Designing a nanobody against the bacterial acyl-coenzyme A thioesterase THEM4

This site on THEM4 posed a mixed chemical problem: aliphatic and aromatic side chains lay among lysines and arginines, so a binder had to cover greasy surface while accommodating positive charge. Every structure and every gain or loss in binding described here came from a computational model, and none was measured.

Target sequence: MNKKFHKNCFVCGKHSKNGLKLNFILHNNNTLSGEFKISKDYQGYDGILHGGIITAILDSSMIHLFYMKDGIELKTAKLNMRFIKPVPVEEPITIKAVACSDIRHFYKAKSRIICCDTIFAEAEGYFRK

Starting nanobody: QVQLAETGGGLVQPGGARTLSCAASESVGDEYILGWYRQAPGKPRELVAEILNEDITYYGDSLKGRFTISRDNAANTVNLQMNNLAPEDTALYYCNALFRRRGVDSDYWGQGTQVTVSS

Residues are numbered sequentially along each chain, without an antibody numbering scheme. Changes were always in the nanobody, each design being built on and compared with the best so far, called the parent sequence.

The first design was Leu52Ile+Leu98Ser+Arg100Ser. In CDR2, Leu52 had rested on the target's Phe106; in CDR3, Leu98 had touched the target's Ile103 and Arg104, and Arg100 its Ile103. Predicted binding was greatly reduced, and the model could not place the nanobody reliably. Two short serines may have left Ile103 poorly covered, though no single change could be blamed.

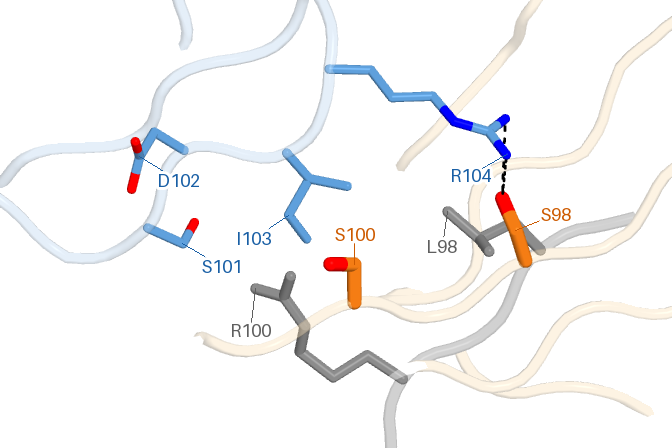
Leu98Ser and Arg100Ser near the target's Ile103 and Arg104, with old side chains gray, new ones orange and target residues blue. Here and below, any dashes link polar atoms that lie close in one sampled model; only those that persist from model to model count as bonds in the text.

Ile33Val shortened a CDR1 residue lying against the target's Ile103, Arg104 and Phe106. It came out ahead in the prediction and entered the parent sequence. Valine kept all three contacts, and the nanobody's Glu50 now packed against Arg104, its salt-bridge partner. Removing one carbon may have let these residues settle closer.

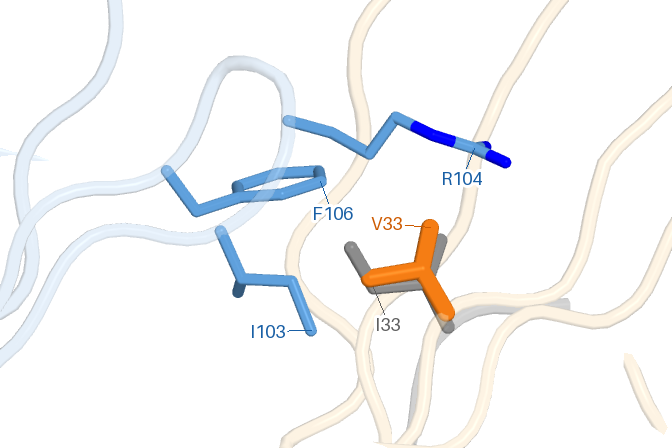
Ile33Val with the target's Ile103, Arg104 and Phe106.

Leu98Ala trimmed the side chain touching the target's Ile103 and Arg104. Predicted binding was essentially unchanged, and leucine stayed. Alanine still reached both residues, while salt bridges appeared from the nanobody's Asp55 and Arg100 to the target's Lys78 and Asp102, respectively. Leucine's full bulk seemed dispensable.

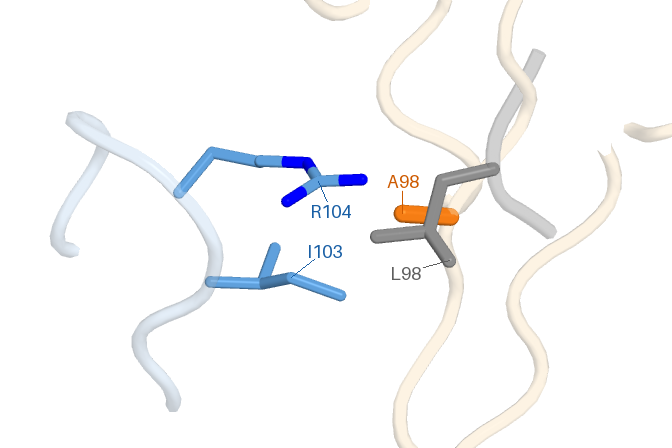
Leu98Ala with the target's Ile103 and Arg104.

Ile56Phe put a ring where CDR2 met the target's Ala77, Lys78, Phe106 and Tyr126. It underperformed in silico. Phenylalanine reached the target's Phe127 and Arg128 but left Lys78, and the nanobody's Val33 lost contact with Arg104. The ring was probably too bulky to sit without shifting the interface.

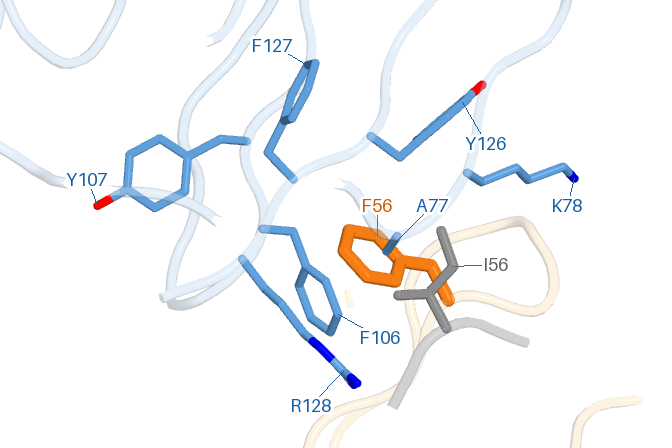
Ile56Phe among the target's Ala77, Lys78, Phe106, Tyr126, Phe127 and Arg128.

Leu98Phe enlarged the residue against the target's Ile103 and Arg104. The prediction came out about level, and the parent sequence stood. The ring kept both contacts, although the nanobody's Arg100 no longer touched Ile103. Together with the alanine result, this suggested a position tolerant of size.

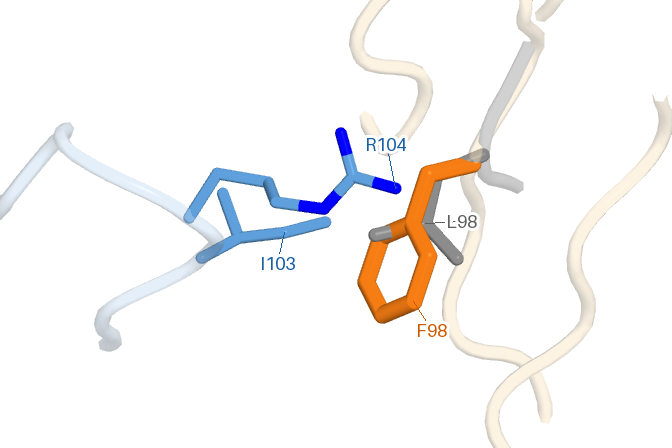
Leu98Phe with the target's Ile103 and Arg104.

Tyr58Lys replaced a CDR2 ring packed against the target's His105, Phe106 and Arg128. The design was predicted to bind worse. Lysine touched the same three residues, but a flexible chain probably covered them less well, and it brought positive charge close to Arg128.

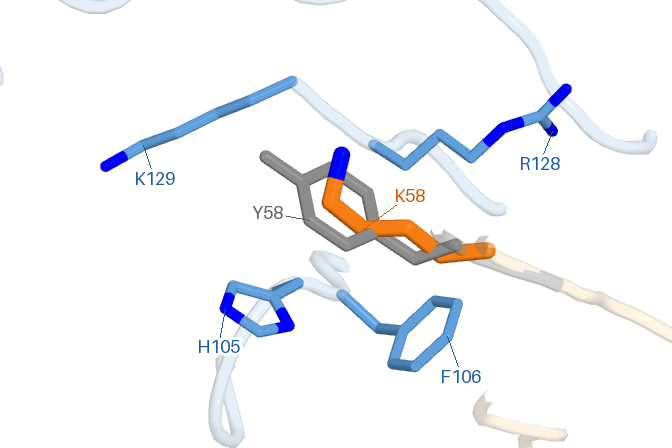
Tyr58Lys with the target's His105, Phe106 and Arg128.

Asp107Lys reversed the charge of a CDR3 residue salt-bridged to the target's Arg104. Predicted binding hardly moved, and the change was not kept. Lysine only grazed Arg104, which also lost a hydrogen bond from the nanobody's framework Tyr37. The bridge apparently mattered little, perhaps because Glu50 already paired with that arginine.

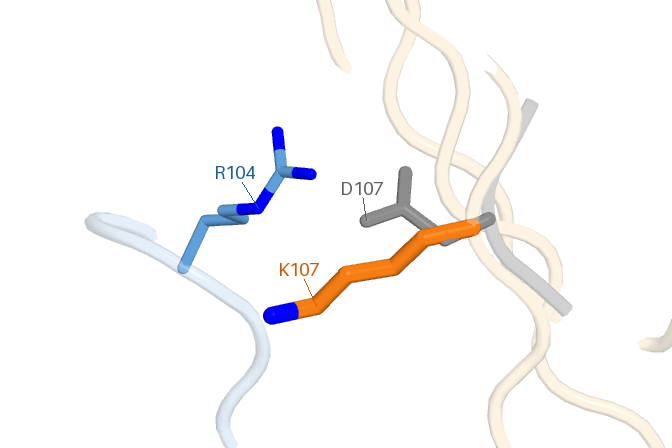
Asp107Lys beside the target's Arg104.

Tyr58Asn+Leu98Gly+Arg100Asn altered the ring on the target's His105, Phe106 and Arg128, along with two residues covering its Ile103. Arg100 had also hydrogen-bonded to the target's Asp102 backbone. This design came out far behind in the prediction. No dependable binding arrangement emerged, plausibly because two patches lost packing surface at once.

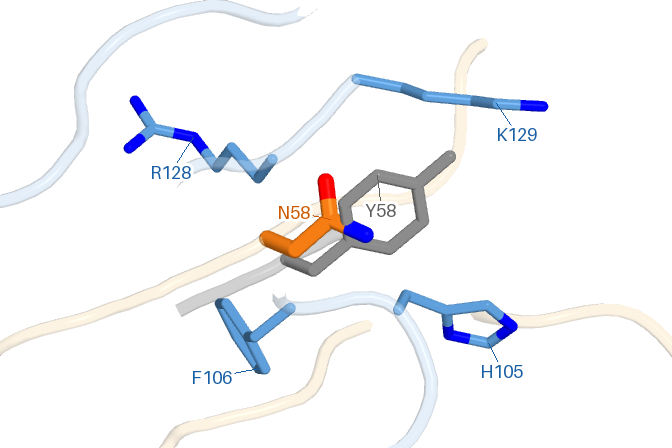
Tyr58Asn with the target's His105, Phe106 and Arg128.

Glu50Ser+Glu54Phe removed two CDR2 acids. Glu50 had engaged the target's Arg104, His105 and Phe106, while Glu54 had paired with its Lys78 and touched Tyr126. The combination was computed to be unfavorable. Ser50 retained only Phe106, and Phe54 found no stable partner. Losing two salt bridges and the hydrogen bond to His105 was the likely cost.

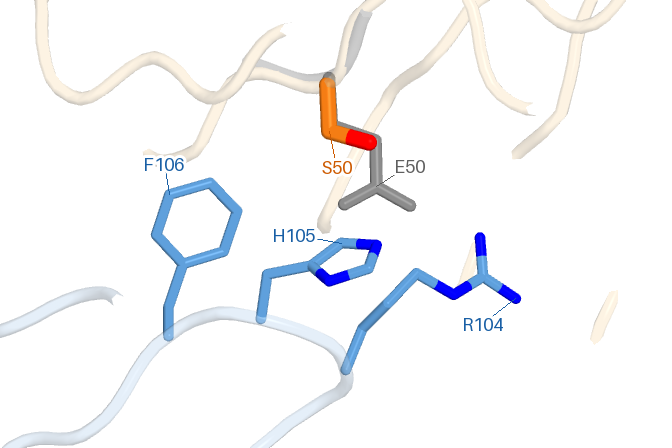
Glu50Ser with the target's Arg104, His105 and Phe106.

Tyr58Arg exchanged the ring against the target's His105, Phe106 and Arg128 for a guanidinium group. It was predicted to bind far worse, with no trustworthy placement of the nanobody. As with lysine, lost aromatic packing and repulsion from Arg128 offered a plausible explanation.

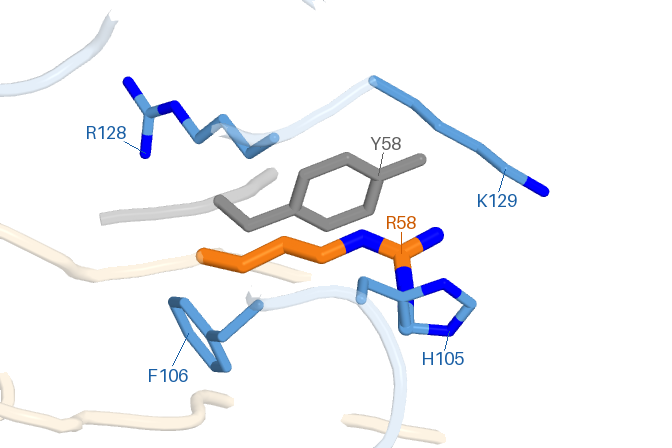
Tyr58Arg with the target's His105, Phe106 and Arg128.

Glu54Leu+Ile56Trp changed the acid paired with the target's Lys78 and the isoleucine lodged among its Ala77, Lys78, Phe106 and Tyr126. The pair underperformed badly in silico, leaving the modelled complex uncertain. Crowding by tryptophan would fit the phenylalanine result, but the missing charge could also have contributed.

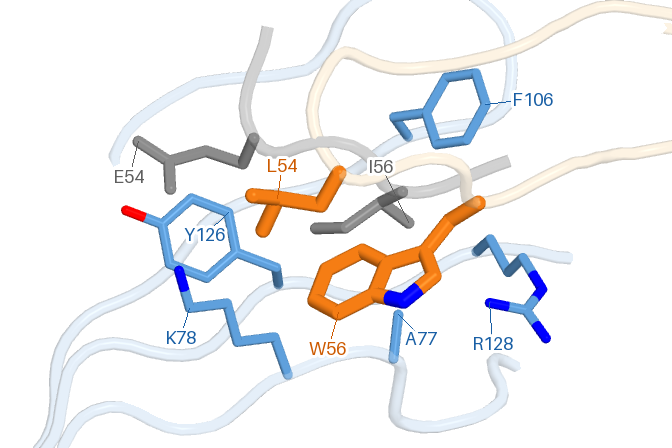
Glu54Leu and Ile56Trp near the target's Ala77, Lys78, Phe106 and Tyr126.

Ile56Val+Asp107Glu shortened that same isoleucine and lengthened the acid paired with the target's Arg104. Predicted binding was improved, and both changes joined the parent sequence. Val56 touched the target's Lys78, Phe106 and Tyr126, Glu107 preserved the bridge, and the nanobody's Asp55 gained one to Lys78. A smaller residue at 56 may have eased the fit, though neither change was tested alone.

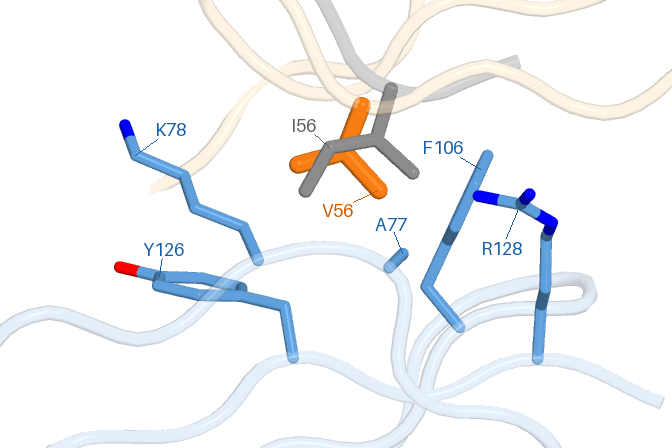
Ile56Val with the target's Lys78, Phe106 and Tyr126.

In Val28Asp+Leu52Tyr+Asn53Gln, only Leu52 had made steady contacts, by then with the target's Phe106 and Tyr126. The design outperformed its parent in silico, and all three changes were carried forward. Tyr52 extended to the target's Ile103, Gln53 brushed Tyr126, and Asp28 made no lasting contact. The nanobody's Glu54 took over Lys78 from Asp55, adding a backbone hydrogen bond. Tyrosine's broader coverage was a plausible contributor, but its effect was not isolated.

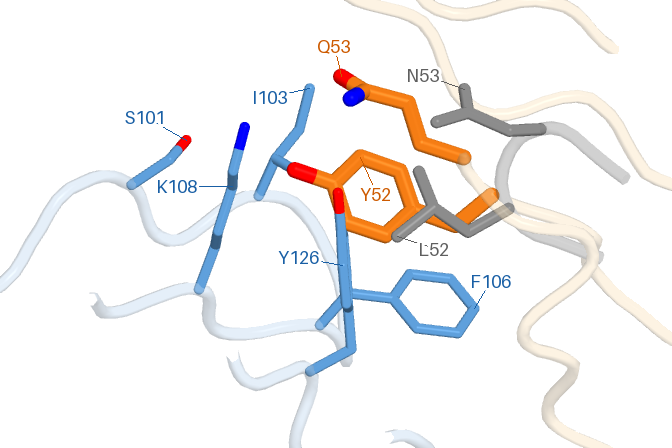
Leu52Tyr and Asn53Gln near the target's Ile103, Phe106 and Tyr126.

Tyr58Leu+Leu98Ile+Arg100Gln revisited the ring on the target's His105, Phe106 and Arg128 and the CDR3 pair around its Asp102, Ile103 and Arg104. The set was computed to be strongly unfavorable. All three replacements kept their partners, although the nanobody's Glu31 lost its hydrogen bond to the target's Ser101 and its contact with Ile103. The contacts alone did not explain so large a drop.

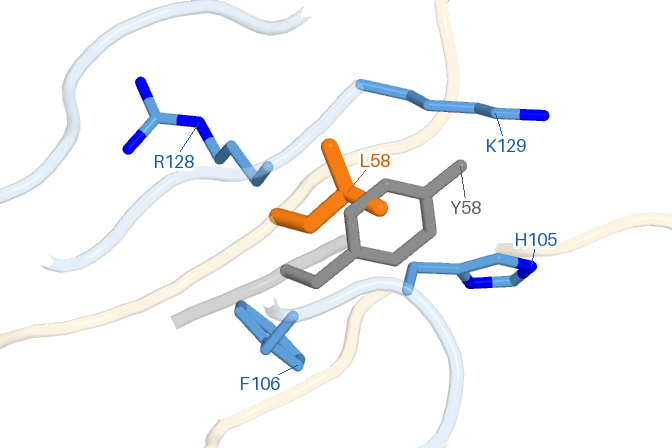
Tyr58Leu with the target's His105, Phe106 and Arg128.

Tyr52Leu+Gln53Leu+Val56Ile restored two starting residues and replaced the glutamine grazing the target's Tyr126. Tyr52 had spanned the target's Ile103, Phe106 and Tyr126, and Val56 in this parent had touched Ala77, Lys78, Phe106 and Tyr126. Predicted binding was reduced. Leu53 packed against Tyr126, but Leu52 lost Ile103, Ile56 lost Ala77, and the nanobody's Glu54 ceded Lys78 to Asp55. The earlier side chains seemed to fit better as a group.

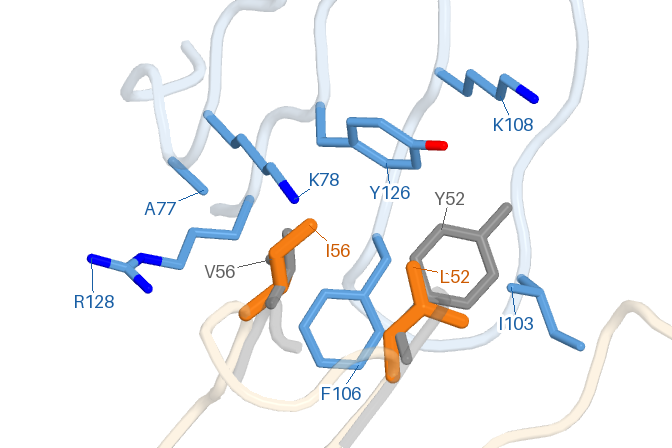
Tyr52Leu and Val56Ile among the target's Ala77, Lys78, Ile103, Phe106 and Tyr126.

Glu54Arg+Thr57Pro+Tyr58Phe altered the acid holding the target's Lys78, a threonine linked to its Arg128 by a backbone hydrogen bond, and the ring on His105, Phe106 and Arg128. It came out behind in the prediction. Pro57 kept the hydrogen bond and Phe58 kept its partners, adding the target's Lys129, but Arg54 made no steady contact. Charge reversal beside Lys78 was a likely cause, although the other changes could not be excluded.

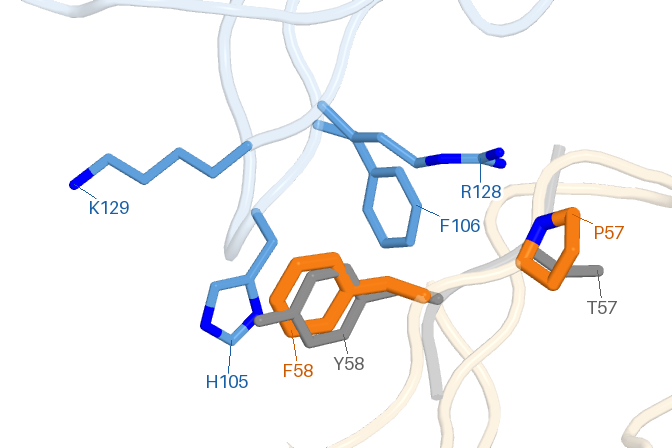
Thr57Pro and Tyr58Phe near the target's His105, Phe106, Arg128 and Lys129.

The best design was therefore Val28Asp+Ile33Val+Leu52Tyr+Asn53Gln+Ile56Val+Asp107Glu. It was predicted to bind far better than the starting nanobody, with a confidently modelled interface.

Final nanobody: QVQLAETGGGLVQPGGARTLSCAASESDGDEYVLGWYRQAPGKPRELVAEIYQEDVTYYGDSLKGRFTISRDNAANTVNLQMNNLAPEDTALYYCNALFRRRGVDSEYWGQGTQVTVSS

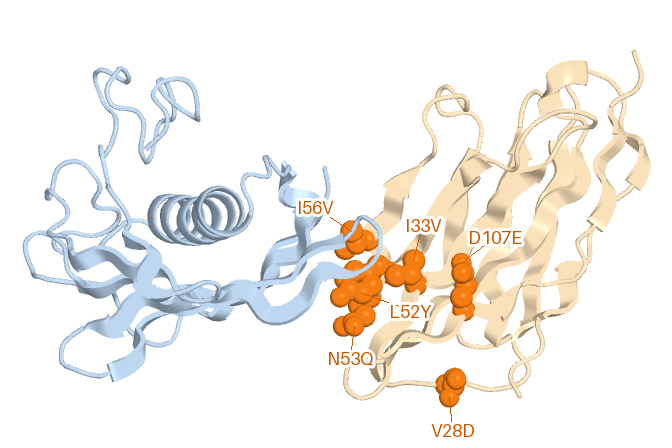
The final complex, with the target pale blue, the nanobody pale orange and side chains differing from the start as orange spheres.

The predictions favored a binder that surrounded the target's Ile103, Phe106 and Tyr126 with closely fitted side chains: compact valines at nanobody positions 33 and 56, and tyrosines at 52 and 58. Of the retained changes, only Val33 was tested alone. They also favored keeping the nanobody's Glu50 against the target's Arg104 and His105, and Glu54 against its Lys78, though this evidence came from combined changes.

Nanobody position 98 tolerated alanine or phenylalanine, and 107 tolerated either charge. Arg100 looked worth keeping, since every design replacing it fell far behind in the prediction, always alongside other changes. The predictions argued against large rings at 56, positive charge at 58, and removing the acids that faced the target's basic residues.